The target is a thioesterase from Phnomibacter, possibly a single domain of the full protein, and the binder is a nanobody.

Target sequence: MPRIKIPQLSHYPFSVDIPVRISDLNYADHVGNDSFLSIMHDARMLYLMSRGYSEMNVEGFGLIMADAGVEYKAQLKYGDVVKVEVGLDDFSSVGFDVYYRLTVQRNGQHKIAALGKTGMVLFDFQAQKMTPISDELKARLIG

Starting nanobody: EVQLVESGGGVVQPGGSLRLSCVASRINIAYRDMAWYRQTPGNQRDWLATILSSGIKYYADSVKGRFTVSRDNAKNTVYLQMNSLRPEDTALYYCRDVEGGYWGQGTLVTVSS

Backbone model:
């Protein structure tokens, strides 16, 4: 079976610098694989905040993660500052994908540390069902 | 009902500094993610900085290195220290309880020569 391949977007409208925290490290002083998802979560939260939203409040609805994928390309270490670039693509009637590019400065060079993807679904918690994303909401999410 | 009250705005020359305060009532900010935004007329509110309940801080590129968010849980207050102010920083500044969705009324900052 082929390895997970996460496409890079041609443009990322949002970026944020996330310093590697001591809590991100595994026993061997490298960022654990699960900690990449936590870094991506912080970046996704901040993306939504930049659009005036949160994961629990996108115009009265919430977002639920349907899936996630990570393509690991380099280790992260304590003291690194990870630039996380975020963009949205692959909209469906009820969801979209969030794409992440994690880069770090290594020996004076930019290096991709990981590529990530999370599938998000718009959800009405009162009605307990998936909710359509209007063209107007799509435009506001993309910015 | 939750209230957030911003203060500390005013008129300052380019290169100057201001410290904004946001006093919360009817919520305990120690358990909240809090954020600062700003707005100019005719535009959407721009996110500036977030401080998580854990103390972790994030900044928009436009203010990184110039602005610092902090909190004093004993005073139920969030701060935004603004240094090296520029004319484009002129705006109405708001704090927000992120998950509760509450906004303050704003405090005006004017940066003019």
């Amino acid at each position: 079976m082929p390895r997970i391949k996460i496409p890079q977007l041609s443009h990322y409208p949002f970026s944020v610098d996330i310093p590697v925290r001591i809590s991100d490290l595994n026993y061997a002083d490298h960022v654990g694989n699960d900690s990449f998802l936590s870094i991506m979560h912080d970046a996704r939260m901040l993306y939504l905040m930049s659009r005036g939203y949160s994961e629990m409040n996108v115009e009265g609805f919430g977002l639920i993660m349907a899936d996630a994928g990570v393509e690991y390309k380099a280790q992260l270490k304590y003291g690194d500052v990870v630039k996380v670039e975020v963009g949205l693509d692959d909209f469906s009637s009820v969801g979209f994908d969030v794409y992440y590019r994690l880069t770090v400065q290594r020996n004076g060079q930019h290096k991709i540390a990981a590529l990530g993807k999370t599938g998000m679904v718009l959800f009405d918690f009162q009605a307990q069902k998936m909710t359509p994303i209007s063209d107007e909401l799509k435009a506001r999410l993309i910015g | 009902e939750v209230q957030l009250v911003e203060s500390g705005g005013g008129v300052v020359q380019p290169g100057g500094s201001l410290r904004l305060s946001c006093v919360a009532s009817r919520i305990n900010i120690a358990y909240r993610d809090m954020a600062w935004y700003r707005q100019t007329p005719g535009n959407q509110r721009d996110w500036l900085a977030t401080i998580l309940s854990s103390g972790i801080k994030y900044y928009a590129d436009s203010v990184k290195g110039r602005f610092t968010v902090s909190r004093d849980n004993a005073k139920n207050t969030v701060y935004l220290q603004m240094n090296s102010l520029r004319p484009e920083d002129t705006a109405l500044y708001y704090c927000r309880d992120v998950e509760g969705g509450y906004w303050g009324q704003g405090t005006l900052v004017t940066v003019s020569s």

Residues are numbered sequentially along each chain, without an antibody numbering scheme. The site on the target includes a helical face (Asp42, Met45, Leu46, Met49, Ser50), strand residues (Phe14, Val16, Asp17, Ile18) and loop residues (Arg21, Gly52, Tyr53, Ser54, Asn57).

All structures and effects on binding here come from a computer model, and none has been measured. Each mutant is compared with the baseline, the best design up to that point. Replacements are always in the nanobody.

## Thr50Asp + Tyr58Thr

What happens when CDR2 takes an aspartate at 50 and a threonine at 58? The pair is expected to reduce affinity. In the baseline, Thr50 rests against the target's Leu46 and Met49, while Tyr58 lies across its Val16, Ile18, Asp42 and Leu46 and hydrogen-bonds to Asp42. The mutant has no reliable pose. A charge beside hydrophobic residues could be costly, as could losing the tyrosine.

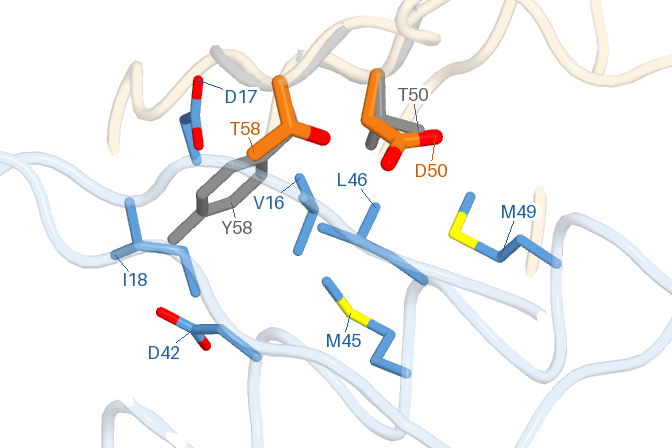
Thr50Asp and Tyr58Thr laid onto the baseline pose near the target's Asp42, Leu46 and Met49, with old side chains gray, new ones orange and target residues blue. Each close-up shows one of several predicted models, with close polar atoms joined by dashes; a bond that most other predictions lack is treated as absent in the text.

## Tyr58Phe + Arg96Gln

How do phenylalanine at 58 and glutamine at 96 fare? The modelled interaction gets weaker, and the binder's position becomes uncertain. Phenylalanine lacks the hydroxyl for bonding to the target's Asp42. In CDR3, glutamine is shorter than Arg96, which donates a hydrogen bond to the backbone of the target's Gly52. Either change might be responsible.

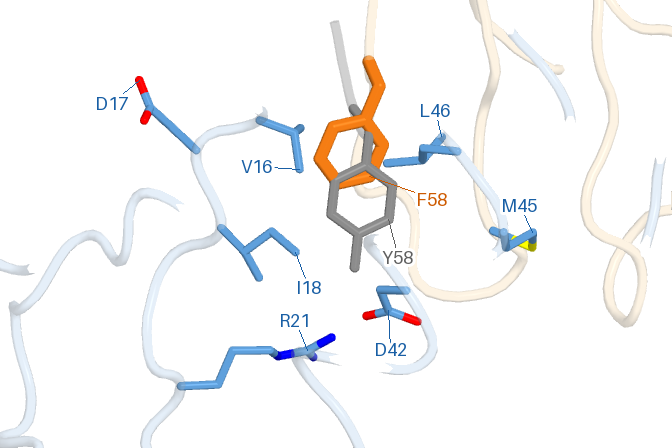
Tyr58Phe near the target's Val16, Ile18, Asp42 and Leu46.

## Leu52Tyr + Glu99Ser

What about a larger residue at 52 and a smaller one at 99? This is predicted to be damaging. Leu52 in CDR2 sits against the target's Met45, while Glu99 in CDR3 only grazes its Ser54 and Met56. A tyrosine might crowd the helix, but without a dependable pose that remains a guess.

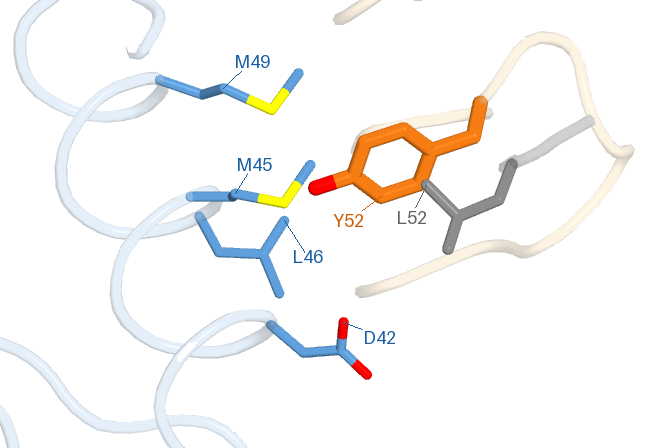
Leu52Tyr beside the target's Asp42, Met45, Leu46 and Met49.

## Lys57Thr

Does swapping this CDR2 lysine for threonine matter? It is predicted to be tolerated, with essentially no change. Neither side chain makes lasting contact with the target. Neighboring Tyr58 stops leaning on the target's Asp42, at no apparent cost.

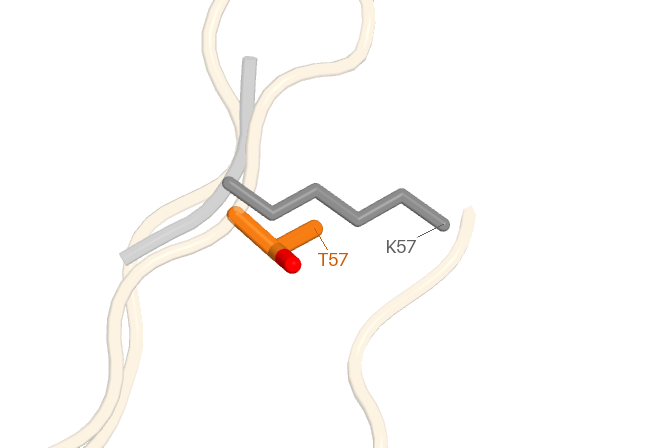
Lys57Thr, with no target residue near enough to draw.

## Tyr58Leu + Glu99Asp

How does leucine at 58 work with a shorter acid at 99? The combination is expected to reduce affinity and yields no trustworthy pose. Leucine is hydrophobic but cannot reproduce the tyrosine's hydrogen bond to the target's Asp42. Glu99 has little contact to lose, which casts suspicion on position 58 without settling the matter.

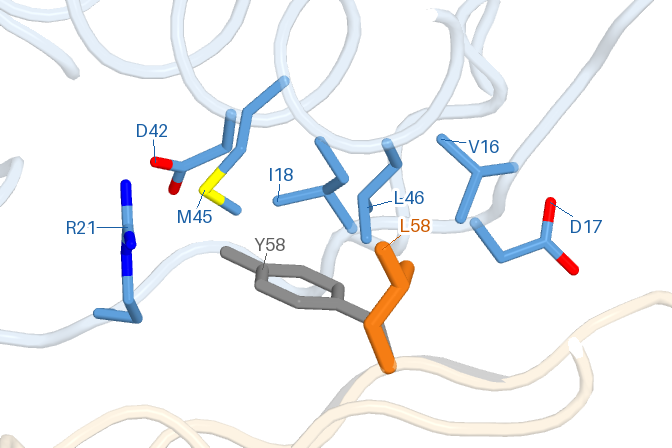
Tyr58Leu laid onto the baseline pose near the target's Val16, Ile18, Asp42 and Leu46.

## Asp33Asn + Glu99Asp

And if that shorter acid is paired with asparagine at 33 in CDR1? The modelled interaction gets stronger, and this mutant becomes the baseline. Residue 33 brushes the target's Met45 before and after. Asp99 stays loosely near the target's Ser54 and Met56 and now also skims Asn57. Removing a charge beside methionine may help, but such faint contacts explain little, and neither replacement can take sole credit.

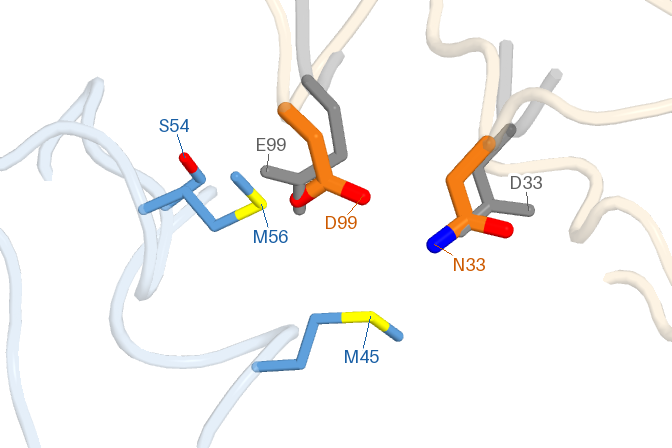
Asp33Asn and Glu99Asp with the target's Met45, Ser54 and Met56.

## Tyr58Met + Arg96Tyr

What do methionine at 58 and tyrosine at 96 bring? They are predicted to be severely damaging. In this baseline, Tyr58 touches the target's Ile18 and Leu46 and bonds to Asp42, and Arg96 still reaches the Gly52 backbone. Changing both plausibly removes polar anchors on opposite sides of the site, and the model finds no convincing placement.

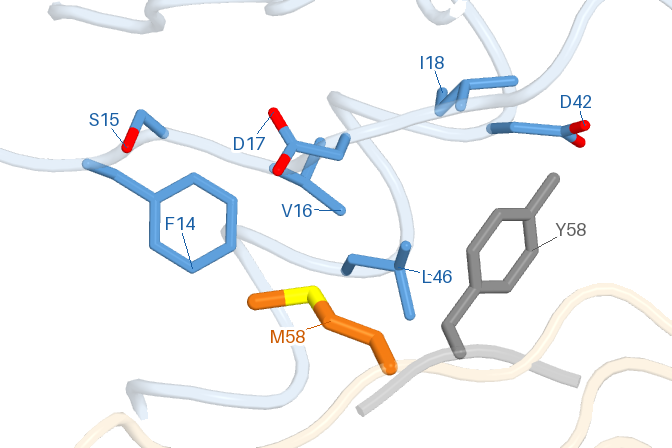
Tyr58Met near the target's Val16, Ile18, Asp42 and Leu46.

## Tyr58Ile

What does isoleucine at 58 do by itself? It is expected to reduce affinity sharply, leaving the pose unresolved. A branched hydrocarbon offers the target's Asp42 no hydrogen bond and may fit Ile18 and Leu46 less well than the flat ring.

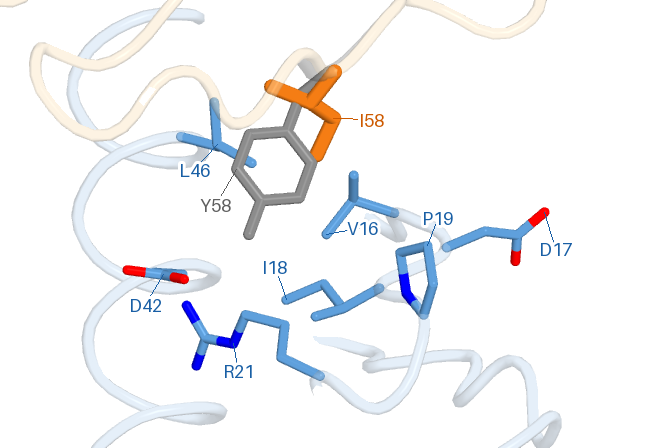
Tyr58Ile laid onto the baseline pose near the target's Ile18, Asp42 and Leu46.

## Tyr58Phe

What if only the hydroxyl is removed? The modelled interaction gets much weaker, again with no reliable pose. Since the ring remains, this suggests that an aromatic residue here depends on the hydrogen bond to the target's Asp42.

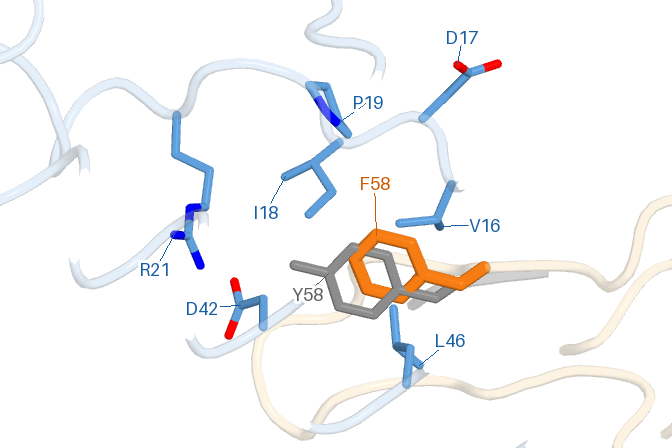
Tyr58Phe beside the target's Ile18, Asp42 and Leu46.

## Tyr58Val + Arg96Thr

How do two short, branched residues perform at 58 and 96? They are predicted to be damaging. Valine cannot bond to the target's Asp42, and threonine probably cannot reach its Gly52 backbone. The pose is too uncertain to show what they do instead.

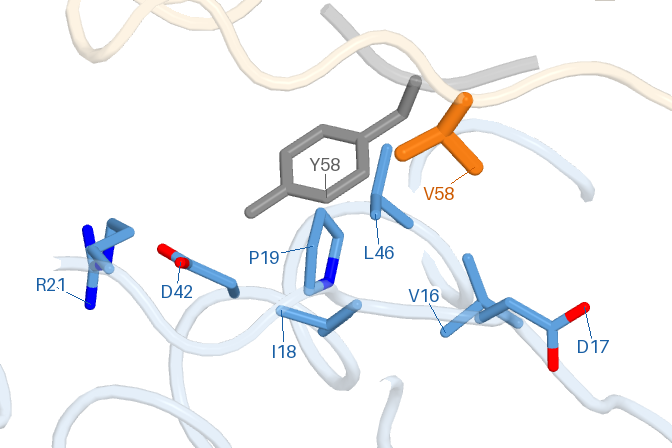
Tyr58Val near the target's Ile18, Asp42 and Leu46.

## Tyr58Ala

What follows from trimming position 58 to a methyl group? This is expected to enhance affinity greatly, and it becomes the baseline.

Ala58 touches only the target's Leu46, giving up Ile18 and the bond to Asp42, but the interface rearranges. The binder's Asn33 now meets the target's Met49, Tyr37 meets Gly52, and Leu52 meets Asp42. Meanwhile, the binder's Trp47 leaves Leu46, and its Lys64 loses a salt bridge to the target's Asp17.

One reading is that alanine is small enough to let the nanobody settle differently. The other substitutes may give up tyrosine's hydrogen bond while remaining too bulky to allow that shift.

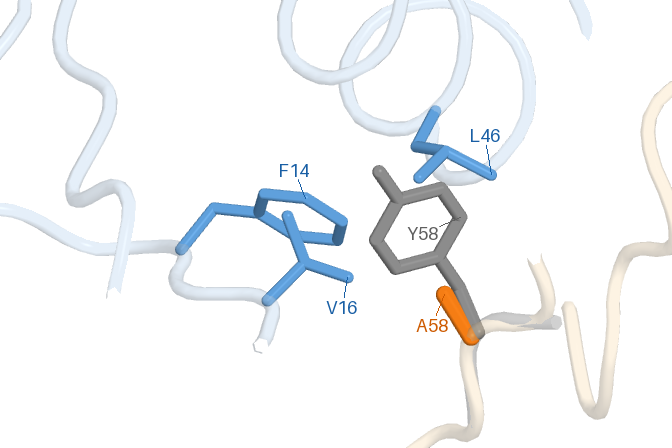
Tyr58Ala, with the old binder laid onto the new pose, near the target's Phe14, Val16 and Leu46.

## Asn33Arg + Ile56Val

What is the effect of arginine at 33 with valine at 56? The pair is predicted to be highly damaging, and no credible pose emerges. Asn33 lies against the target's Met49, where a long, charged side chain may fit poorly. Ile56 in CDR2 covers the target's Ile18 and Asp42, and valine offers less surface. The two effects cannot be separated.

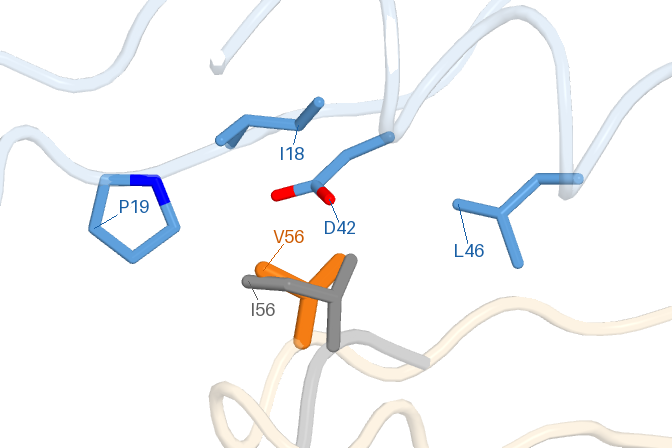
Ile56Val near the target's Ile18, Asp42 and Leu46.

## Asp99Asn

What happens when the acid at 99 becomes an amide? The modelled interaction gets far weaker. In the current baseline, Asp99 hydrogen-bonds to the target's Ser54. Asn99 keeps no stable contact, and the binder's Tyr37 also slips off the target's Gly52. The side chains are similar in size, so the carboxylate, a stronger hydrogen-bond acceptor, seems to be what matters.

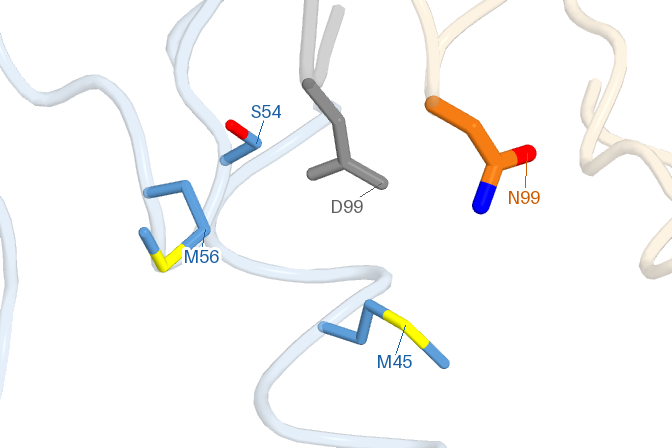
Asp99Asn with the target's Met45, Ser54 and Met56.

## Ser54Tyr + Asp99Thr

How does tyrosine at the binder's position 54 combine with threonine at 99? This is expected to reduce affinity substantially. The CDR2 serine only skims the target's Arg21 and Asp42, whereas the tyrosine presses against Asp42 and hydrogen-bonds to it. Thr99, however, loses the bond to the target's Ser54. That loss may outweigh the new contact, though the tyrosine is not tested alone.

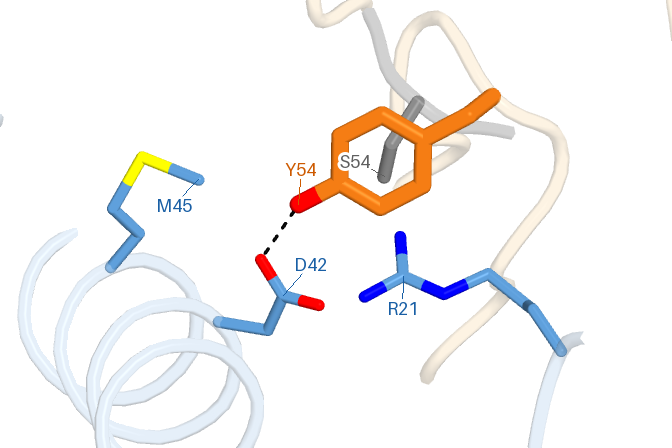
The binder's Ser54Tyr near the target's Arg21, Asp42 and Met45.

## Ser54Val + Asp99Ser

What about valine and serine at the same positions? These are predicted to be very damaging too. Val54 just brushes the target's Arg21, Ser99 holds no lasting contact, and the binder's Tyr37 again leaves the target's Gly52. Every mutant that removes Asp99 from this baseline loses its bond to the target's Ser54, suggesting a shared cause.

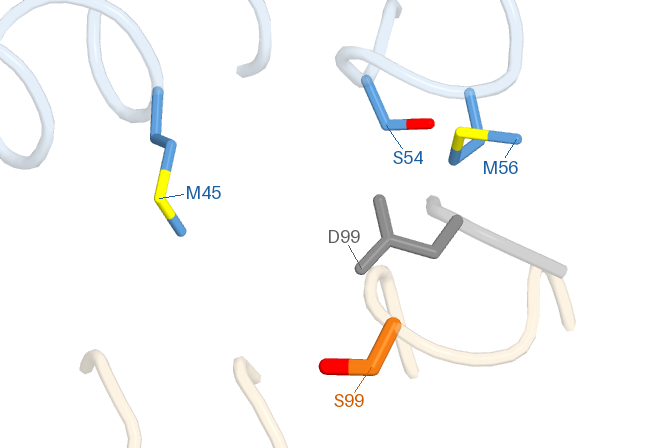
Asp99Ser with the target's Met45, Ser54 and Met56.

## Ile29Val + Gly101Asp

What comes of valine at 29 in CDR1 and aspartate at 101 in CDR3? The pair is predicted to be advantageous and becomes the baseline. Residue 29 has no persistent target contact in either form. Gly101 merely grazes the target's Asn57, but Asp101 hydrogen-bonds to it, and the binder's Arg96 gains a bond to the backbone of the target's Tyr53. The contacts point toward Asp101, although no mutant isolates it.

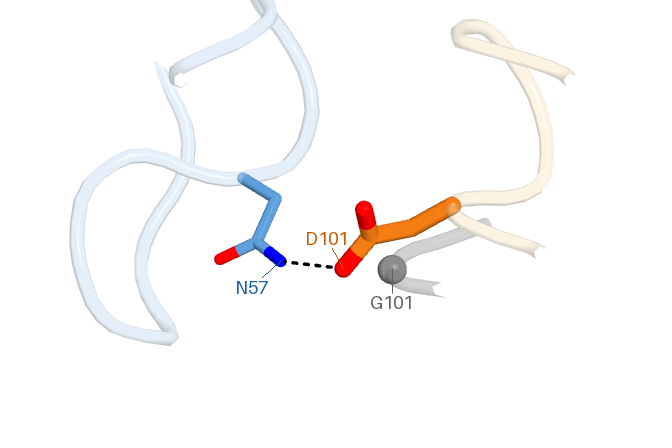
Gly101Asp beside the target's Asn57.

## Ile56Ala

What does alanine do at position 56? It is expected to reduce affinity. Ala56 still touches the target's Ile18 and Asp42, and the binder's Ser54 gains a hydrogen bond to Asp42. Elsewhere, however, the binder's Tyr37 loses its bond to the backbone of the target's Met49, Trp47 leaves Phe14, and Thr50 leaves Met49. Isoleucine's bulk may hold the nanobody at an angle that supports those contacts.

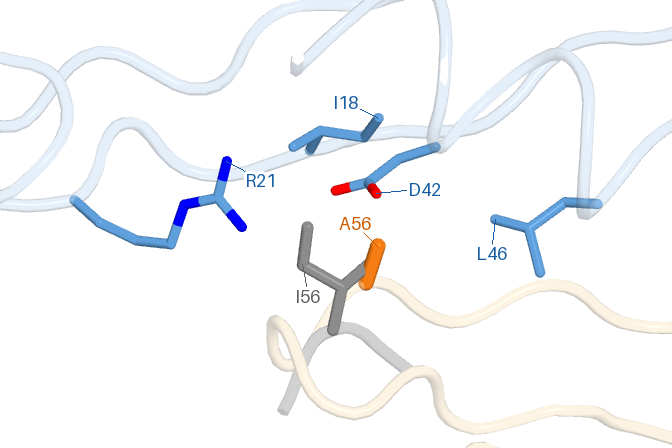
Ile56Ala near the target's Ile18, Arg21, Asp42 and Leu46.

## Lys57Thr

How does threonine at 57 behave in the present baseline? Predicted affinity is about the same, so the lysine stays. Both residues make only glancing contact with the target's Asp17, which suggests the positive charge contributes little.

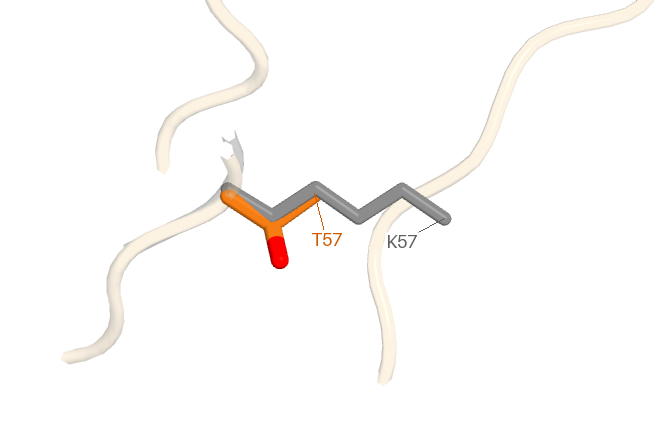
Lys57Thr, with no target residue within drawing range.

## What the predictions favor

The best design carries Ile29Val + Asp33Asn + Tyr58Ala + Glu99Asp + Gly101Asp. It is predicted to bind far more strongly than the start, with a confidently modelled interface.

Final nanobody: EVQLVESGGGVVQPGGSLRLSCVASRINVAYRNMAWYRQTPGNQRDWLATILSSGIKAYADSVKGRFTVSRDNAKNTVYLQMNSLRPEDTALYYCRDVDGDYWGQGTLVTVSS

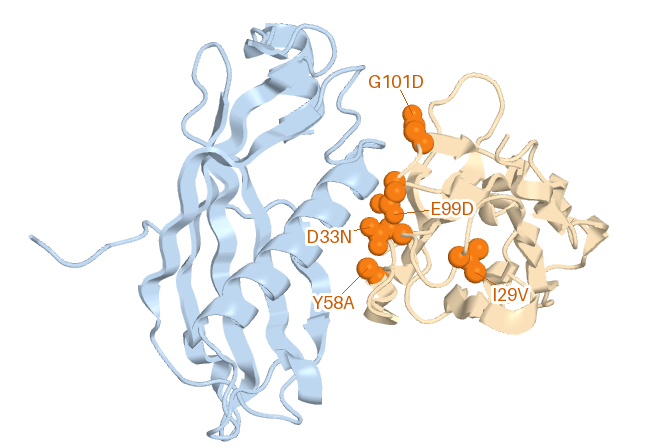
The final complex, with the target pale blue, the binder pale orange and side chains that differ from the start as orange spheres.

The center of the site is the target's hydrophobic Met45, Leu46 and Met49, where the predictions favor uncharged partners. The binder's Asn33, Thr50, Leu52, Ala58 and Val98 cover this patch. In the framework, Trp47 spans the target's Phe14, Met49 and Ser50, and Tyr37 bonds to the Met49 backbone.

Within CDR2, size matters differently by position. Alanine is favored at 58, with tyrosine the next best choice. Position 56 prefers a full isoleucine against the target's Ile18 and Asp42, while 57 accepts lysine or threonine. The backbone of the binder's Ser54 bonds to the target's Arg21.

The target's loop from Gly52 to Asn57 calls for polar partners in CDR3: arginine at 96 for the Gly52 and Tyr53 backbone, and aspartate at 101 for Asn57. Aspartate is also favored at 99, although its bond to the target's Ser54 is not among the final model's main contacts.

The predictions argue against phenylalanine or mid-sized side chains at 58, shrinking Ile56, and neutralizing Asp99. Charges at 33 or 50, tyrosine at 52 and replacing Arg96 also look unfavorable, but that evidence comes only from paired replacements.